Q: The target is an Hpt domain-containing protein from Pleionea, and the binder is a nanobody. The site is mostly helical: leucine, isoleucine and alanine side chains give it a greasy surface, with aspartates and small polar residues among them. A binder has to cover the grease without leaving the acids unanswered. How does the starting design go about that? The sequences, numbered straight along each chain, are these.
Target: MKEKILELKELLGDDFGILVEAYDVDNRKVLIDVEKHLSNQDAQQVANSIHSIKGASANLGAVELTQLCQAMEQSARGGDLSGAEEQLVTIKQLFEEAVTILKSV
Starting binder: QVQLVESGGGLVQPGGSLRLSCAASGSGIIFLGSGWYRQAPGEQRESVASMNGEGSTRYADSVKGRFTISRDNAKNTVALQMNSLKPEDTAVYYCHALIRDRHGSLLYWGQGTQVTVSS

Folding the sequences together gives this model.
């Protein structure tokens, strides 16, 4: 993850700060949407919302976060939300770790 | 899913000009930042030009005064006007964009377009 983030910083230059802010602010908002859709038992919208976090996290090389988002998305696409609340707790923790690394470089 | 497609590359003589274009697919998208990088065989990637969401631009020293980045939000395109081209500008040129849509913000990049500057 940190090696990939350093590559992106070098490539983007001053635009790296825009990436950091967008990742932090926009995906935090998406996580709130995932909670809402989960409380409404809307499995399709859970899958659609978590898909965006999966893509953004894969761009950073956040492998564990990406894999967990993929697992939640796949279960939700099948209509299975069992365990989704516990997965979301871990996803939020891994997300905060990714934001911390983004801001440290 | 948004896709970025580069076009406008080709073969040109030294001193010539090319205009690269990068089109983003989709509707309801907002560019938060965009730019171009290049890579020649056996070399590291080099950021060439960028433009943020407010329209502020930045250029590599090697291209200042010769290259101009622009954006057309109505057409979802980013362009790179390359003037006074040199053999050293020969590379594959890639666009990148940080794009916000209804699902969030993601970084995208294209597959590249070849630029060759040779007699």
């Amino acid at each position: 993850m940190k090696e990939k983030i350093l590559e992106l910083k070098e490539l983007l230059g001053d635009d790296f700060g825009i990436l950091v802010e967008a990742y932090d602010v926009d995906n935090r908002k998406v996580l709130i949407d995932v909670e809402k859709h989960l409380s409404n038992q809307d499995a399709q919208q859970v899958a659609n919302s978590i898909h965006s976090i999966k893509g953004a996290s894969a761009n950073l090389g956040a492998v564990e976060l990406t894999q967990l988002c993929q697992a939640m998305e796949q279960s939700a696409r099948g209509g299975d939300l069992s365990g989704a609340e516990e997965q979301l707790v871990t996803i939020k923790q891994l997300f905060e770790e990714a934001v911390t690394i983004l801001k440290s470089v | 899913q948004v896709q970025l497609v580069e076009s406008g590359g080709g073969l040109v003589q030294p001193g010539g000009s090319l205009r690269l274009s990068c089109a983003a697919s989709g509707s309801g998208i907002i560019f938060l930042g965009s730019g171009w990088y290049r890579q020649a065989p056996g070399e590291q990637r080099e950021s060439v030009a960028s433009m943020n969401g407010e329209g502020s631009t930045r250029y590599a020293d090697s291209v200042k005064g010769r290259f101009t980045i622009s954006r057309d939000n109505a057409k979802n395109t980013v362009a790179l006007q390359m003037n006074s081209l040199k053999p050293e500008d020969t590379a594959v040129y890639y666009c990148h964009a940080l794009i916000r849509d209804r699902h969030g913000s993601l970084l995208y990049w294209g597959q590249g377009t070849q630029v060759t500057v040779s007699s």

A: It divides the work. In CDR3, the binder's Leu98 and Leu107 pack on target Ile18, Leu19 and Leu12, while Leu106 covers Gly55 and Ala56. Binder Arg100 forms a salt bridge with target Asp26, and Arg58 in CDR2 forms one with target Asp14. All of this is modelled: the structures and the verdicts on each swap come from computation, and no assay stands behind them.

Q: The first trial is in CDR1: leucine in place of Gly33. Would that be a gain or a loss for binding to the target?

A: A gain, and a large one by prediction, so Leu33 joins the incumbent. Gly33 has no steady contact with the target. Leu33 packs on target Leu12, Asp15 and Ile18, and the binder's Trp109 also picks up target Leu8. The likely reason is that a greasy side chain now covers greasy surface that glycine leaves bare.

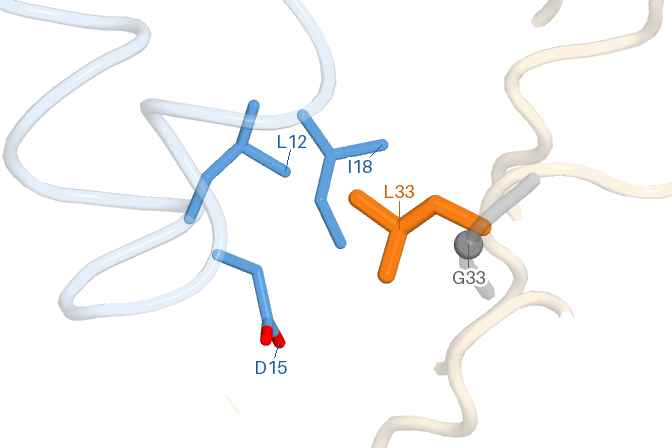
Leucine in place of Gly33 near target Leu12, Asp15 and Ile18, with the old side chain gray, the new one orange and the target blue. Only one of the repeated predictions is pictured each time, with dashes for its possible hydrogen bonds; some don't hold up in repeat predictions, and the text doesn't count them.

Q: Next, CDR3: lysine in place of Ser105. How does this variant bind the target compared with the incumbent?

A: More weakly, the prediction says, so Ser105 stays. The serine hydrogen-bonds to target Asp26 and to the backbone of target Ala22. Lys105 makes its own salt bridge with Asp26, but the one from the binder's Arg100 disappears. Probably the two positive side chains compete for one acid, so the new charge adds little.

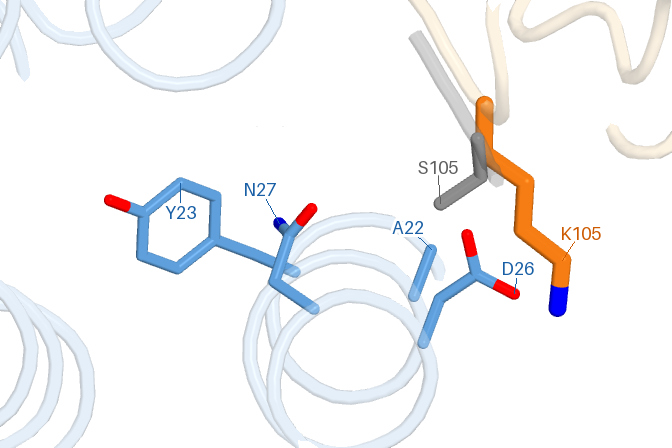
Lysine in place of Ser105, with target Ala22, Tyr23, Asp26 and Asn27.

Q: Then tryptophan in place of Leu98, also in CDR3. Does it leave the binder binding the target better or worse?

A: Worse, by a wide predicted margin; Leu98 stays. The leucine packs on target Ile18 and Leu19. Trp98 keeps Leu19, trades Ile18 for Ala22, and the binder's Arg58 loses both its packing and its salt bridge with target Asp14. Tryptophan is perhaps simply too big for this spot.

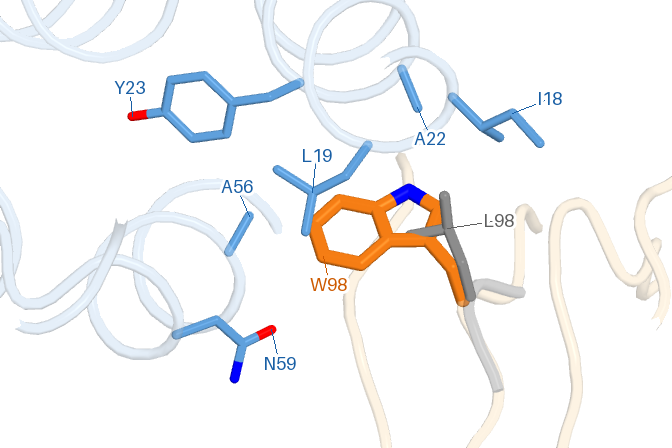
Tryptophan in place of Leu98, with target Ile18, Leu19, Ala22, Tyr23, Ala56 and Asn59.

Q: Over to CDR2, with leucine in place of Ser50. Would ordering that give me a better binder than I have now?

A: No, a far worse one is expected, and Ser50 stays. Ser50 hydrogen-bonds to target Asp15. Leucine cannot form that bond, and the model does not place its side chain with any confidence. Losing a polar partner for an acid is a plausible cause.

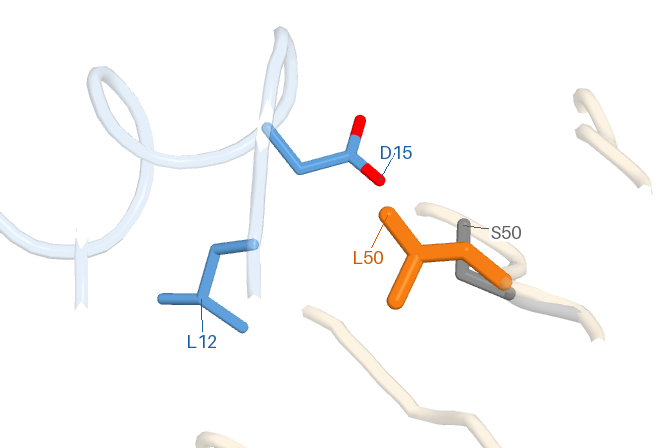
Leucine in place of Ser50, laid onto the earlier design's pose, with target Leu12 and Asp15.

Q: Back to position 98, this time with tyrosine in place of Leu98. A gain or a loss?

A: A loss, of plain size in the prediction, and the incumbent is unchanged. Tyr98 hydrogen-bonds to the backbone of target Leu19 and Tyr23 and packs on Leu19 and Ala22, but the leucine's packing on Ile18 is gone. The new hydrogen bonds apparently don't make up for a bulkier, more polar side chain.

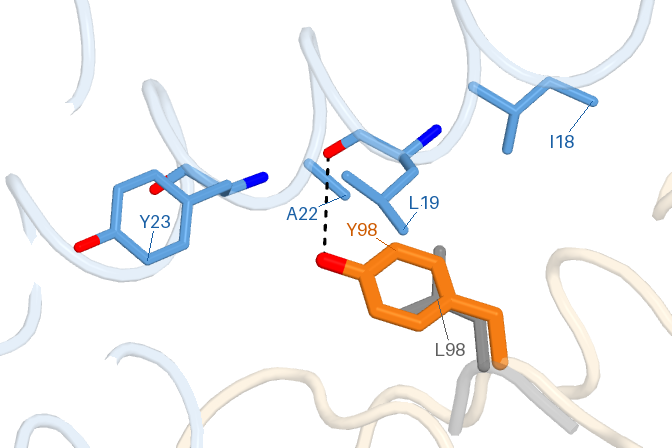
Tyrosine in place of Leu98, with target Ile18, Leu19, Ala22 and Tyr23.

Q: And phenylalanine in place of Ser105? How does that variant bind beside the incumbent?

A: Much more weakly, as modelled, so Ser105 holds its place. Phe105 packs on target Ala22, Tyr23 and Ala56, but both of the serine's hydrogen bonds go, including the one to Asp26. An aromatic ring offers that acid neither a charge nor a hydroxyl, which likely outweighs the added packing.

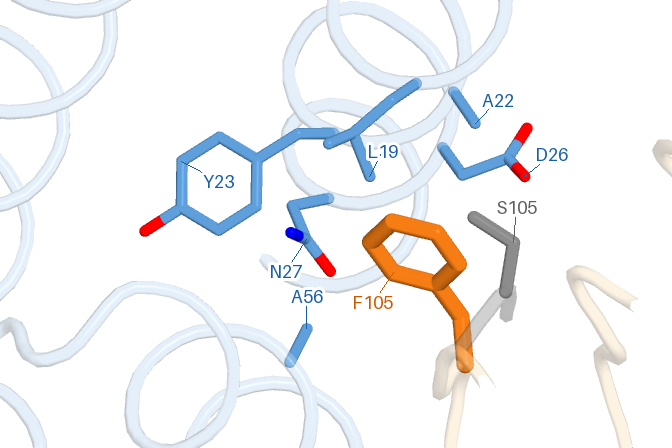
Phenylalanine in place of Ser105, with target Leu19, Ala22, Tyr23, Asp26, Asn27 and Ala56.

Q: The next swap takes away a charge: leucine in place of Arg100 in CDR3. Better or worse?

A: Worse, according to the prediction, and Arg100 stays. The arginine's salt bridge with target Asp26 is lost, and Leu100 only packs against that same aspartate. A greasy side chain is probably a poor substitute for a positive one beside an acid.

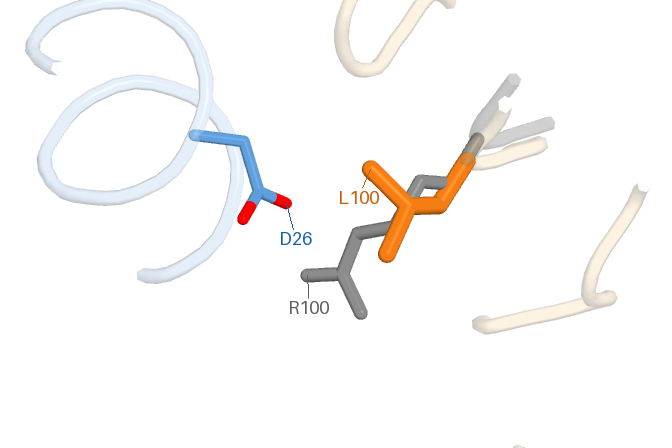
Leucine in place of Arg100, with target Asp26.

Q: Now a charge goes in: lysine in place of Leu106 in CDR3. Would ordering it give me a better binder?

A: Yes, a better binder is predicted, and Lys106 is carried forward. The contacts don't show why. Leu106 packs on target Gly55 and Ala56, while Lys106 keeps only Gly55 and gains no salt bridge. At most, the result suggests that a greasy side chain isn't needed here.

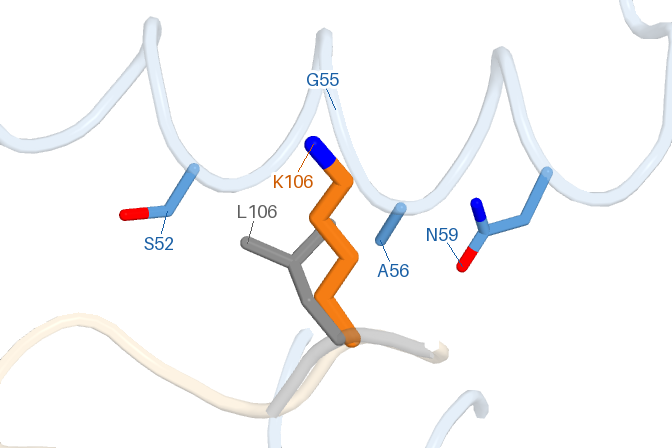
Lysine in place of Leu106, with target Ser52, Gly55, Ala56 and Asn59.

Q: In CDR1, next door to the new Leu33, there is phenylalanine in place of Leu32. A gain or a loss?

A: A loss, and a heavy one in the modelling; Leu32 stays. The leucine has only light contact with target Ile18, Ala22 and Asp26. Phe32 packs more firmly on Ala22 and Asp26, yet the backbone hydrogen bond from the binder's His103 to target Ser52 is lost. The larger ring may disturb the neighbouring loop.

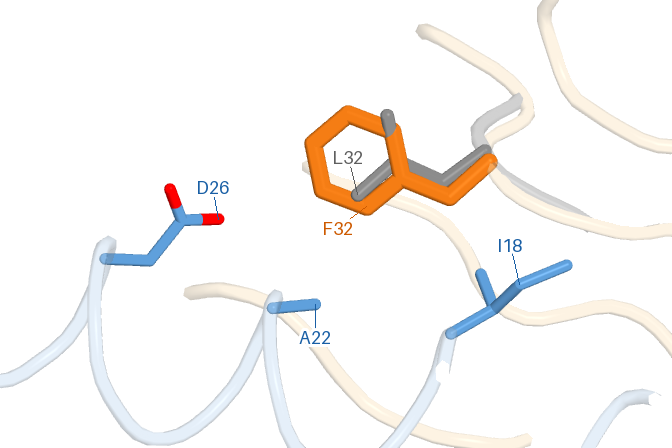
Phenylalanine in place of Leu32, with target Ile18, Ala22 and Asp26.

Q: Position 106 again, with glutamine in place of Lys106. How does it bind compared with the incumbent?

A: Just about as the incumbent does, by prediction, so Lys106 is kept. Gln106 packs on target Gly55 and regains Ala56. Since an uncharged polar side chain does as well, the lysine's charge is probably not essential.

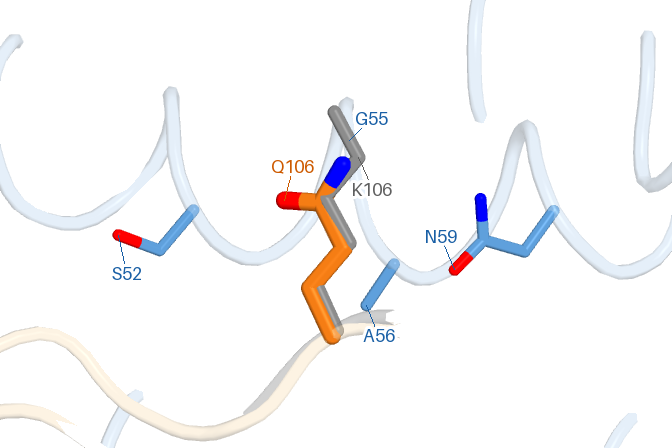
Glutamine in place of Lys106, with target Ser52, Gly55, Ala56 and Asn59.

Q: What about proline in place of Leu98: better or worse?

A: Worse, and far worse as computed; Leu98 remains. In the incumbent it packs on target Ile18, Leu19 and Ala22. The model can't settle where Pro98 sits, so none of that packing can be counted on. Proline is smaller and more rigid, which may be enough to explain it.

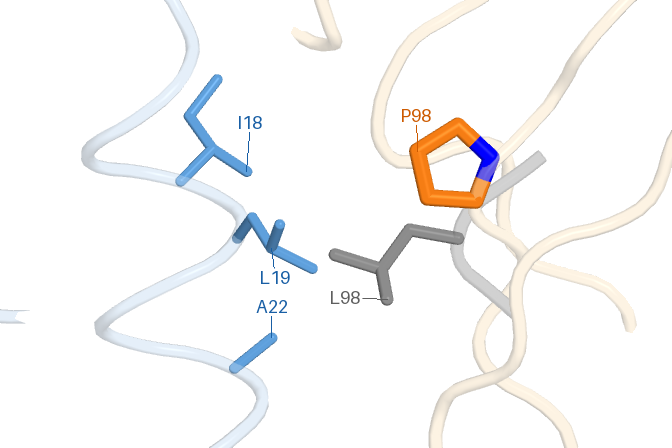
Proline in place of Leu98, with target Ile18, Leu19 and Ala22.

Q: And asparagine in place of Leu98? Would ordering that one give me a better binder?

A: No, a worse binder is expected, and the incumbent stands. Asn98 sits near the same three target residues, Ile18, Leu19 and Ala22, but makes only slight contact with them. A polar side chain is likely a poor match for that greasy patch.

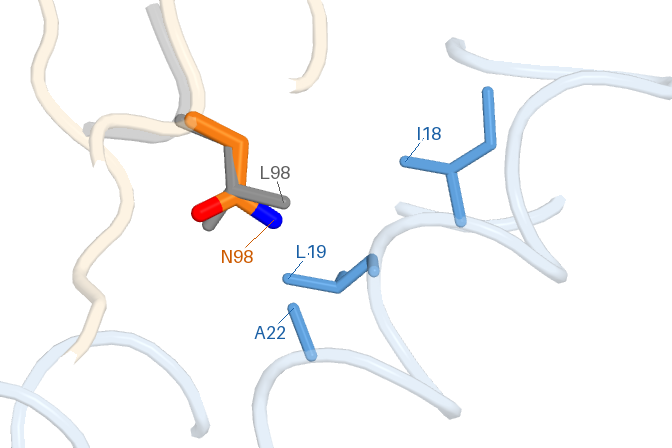
Asparagine in place of Leu98, with target Ile18, Leu19 and Ala22.

Q: Further along CDR3 comes threonine in place of His103. A gain or a loss for binding?

A: Neither one, by prediction, so His103 is kept. The hydrogen bond to target Ser52 comes from the binder's backbone, and it survives the swap. Nearby, the binder's Leu107 gains target Leu8 while Leu98 lets go of Ala22. The side chain at 103 seems to matter little.

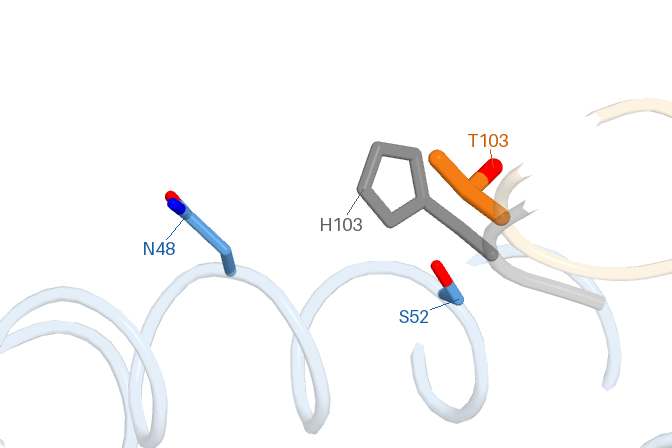
Threonine in place of His103, with target Asn48 and Ser52.

Q: Does a large aromatic change that? Take phenylalanine in place of His103, compared with the incumbent.

A: It is predicted to bind about equally well, and His103 stays. The backbone hydrogen bond to target Ser52 is again intact, and Phe103 adds no contact of its own. That fits the threonine result.

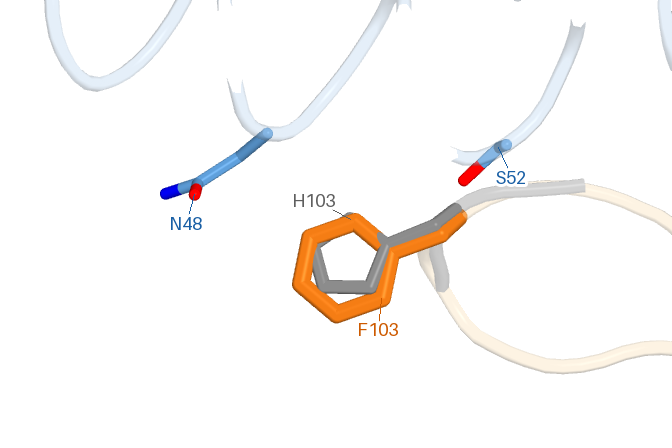
Phenylalanine in place of His103, with target Asn48 and Ser52.

Q: Position 105 returns with a gentler change, threonine in place of Ser105. Does the binder come out better or worse?

A: Better, the prediction says, and Thr105 joins the incumbent. It keeps the hydrogen bond to target Asp26 and the packing there, though the bond to the backbone of Ala22 goes. The binder's Leu107 gains target Leu8 and Leu19, while Leu98 loses Ala22. Threonine probably works because it keeps the hydroxyl and adds only a little bulk.

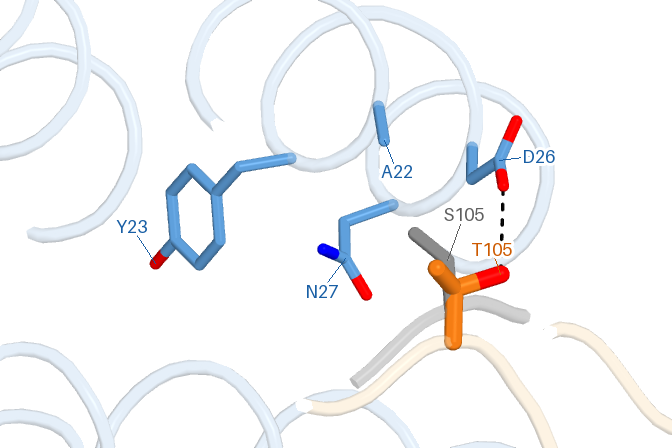
Threonine in place of Ser105, with target Ala22, Tyr23, Asp26 and Asn27.

Q: One aromatic is still untested at 98: phenylalanine in place of Leu98. Would ordering it improve on what I have?

A: No, the expected result is a far worse binder, and Leu98 stays. Phe98 packs on target Leu19, Tyr23 and Ala56 but loses Ile18, and the whole pose shifts. The binder's Tyr37 comes off target Leu11, and His103 loses its backbone bond to Ser52. As with the other aromatics, size is the likely trouble.

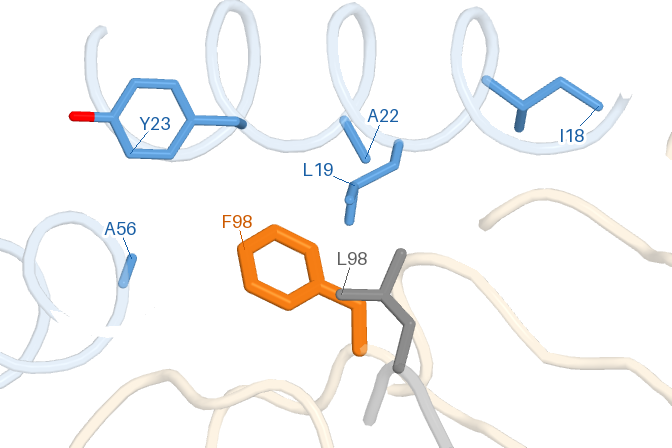
Phenylalanine in place of Leu98, with target Ile18, Leu19, Ala22, Tyr23 and Ala56.

Q: Then leucine in place of Gly104 in CDR3. A gain or a loss?

A: Neither; the model puts it level with the incumbent, and Gly104 is kept. The glycine hardly meets target Ser52, whereas Leu104 packs on it. Covering a small polar residue with a greasy side chain evidently buys little.

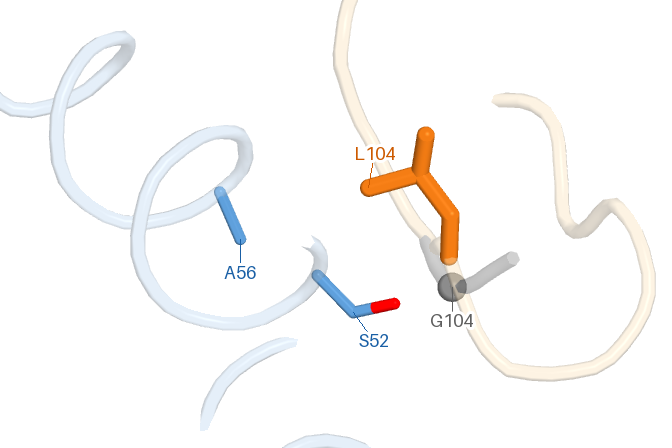
Leucine in place of Gly104, with target Ser52 and Ala56.

Q: Last, CDR1 again: aspartate in place of Leu33. How does that variant bind next to the incumbent?

A: Far more weakly, in the prediction, so Leu33 stays. Asp33 still packs on target Asp15 and Ile18, but it brings a negative charge close to Asp15's own. The binder's Thr105 also loses its packing on Asp26. Repulsion between like charges is the likely reason.

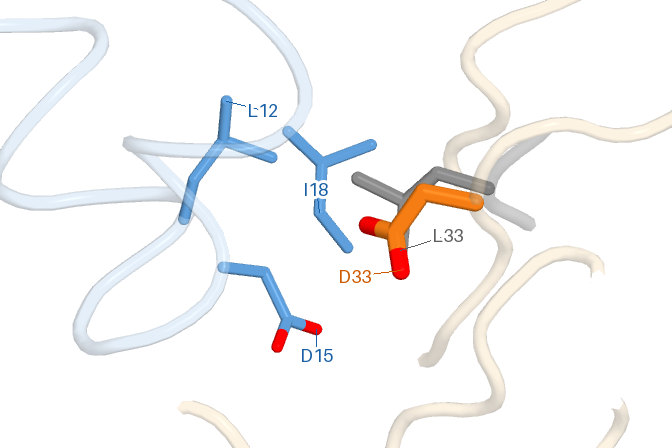
Aspartate in place of Leu33, with target Leu12, Asp15 and Ile18.

Q: So which design comes out on top?

A: The incumbent after that trial: the starting binder with Leu33, Thr105 and Lys106. It is predicted to bind far better than the start.
Final binder: QVQLVESGGGLVQPGGSLRLSCAASGSGIIFLLSGWYRQAPGEQRESVASMNGEGSTRYADSVKGRFTISRDNAKNTVALQMNSLKPEDTAVYYCHALIRDRHGTKLYWGQGTQVTVSS

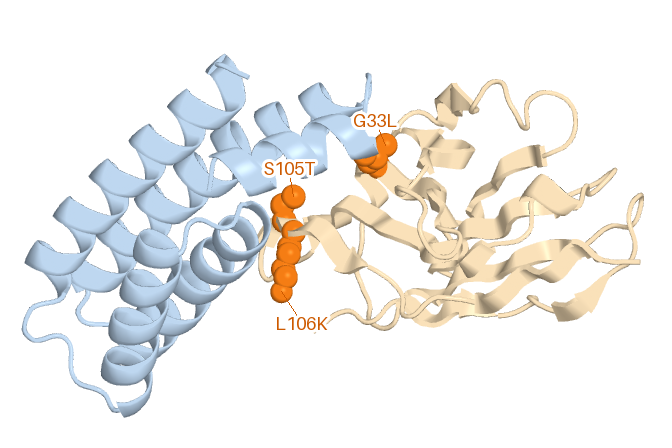
The whole final complex, with the target pale blue, the binder pale orange and the side chains that differ from the start as orange spheres.

Q: What does this target want from a binder, then?

A: The predictions favor a greasy core with polar, partly positive surroundings. At 33, leucine suits target Asp15 and Ile18; glycine leaves them uncovered, and aspartate adds a clashing charge. At 98, leucine beats everything tried: the three aromatics, proline and asparagine all lose. Leu32 is also better left alone than enlarged to phenylalanine.

Around the acids, keep Arg100 for target Asp26 and Ser50 for Asp15. Arg58 bridges Asp14 and Asp15 in the final model, though no trial swaps it directly. Position 105 wants a small hydroxyl side chain, threonine over serine, and neither lysine nor phenylalanine. Position 106 favors lysine or glutamine over leucine, for reasons the contacts leave open. Positions 103 and 104 tolerate the changes tried, so they are places to adjust other properties. What to avoid is bulk at 98, negative charge at 33, and giving up the polar partners of the aspartates. Whether any of this holds in a real binding experiment is still unknown.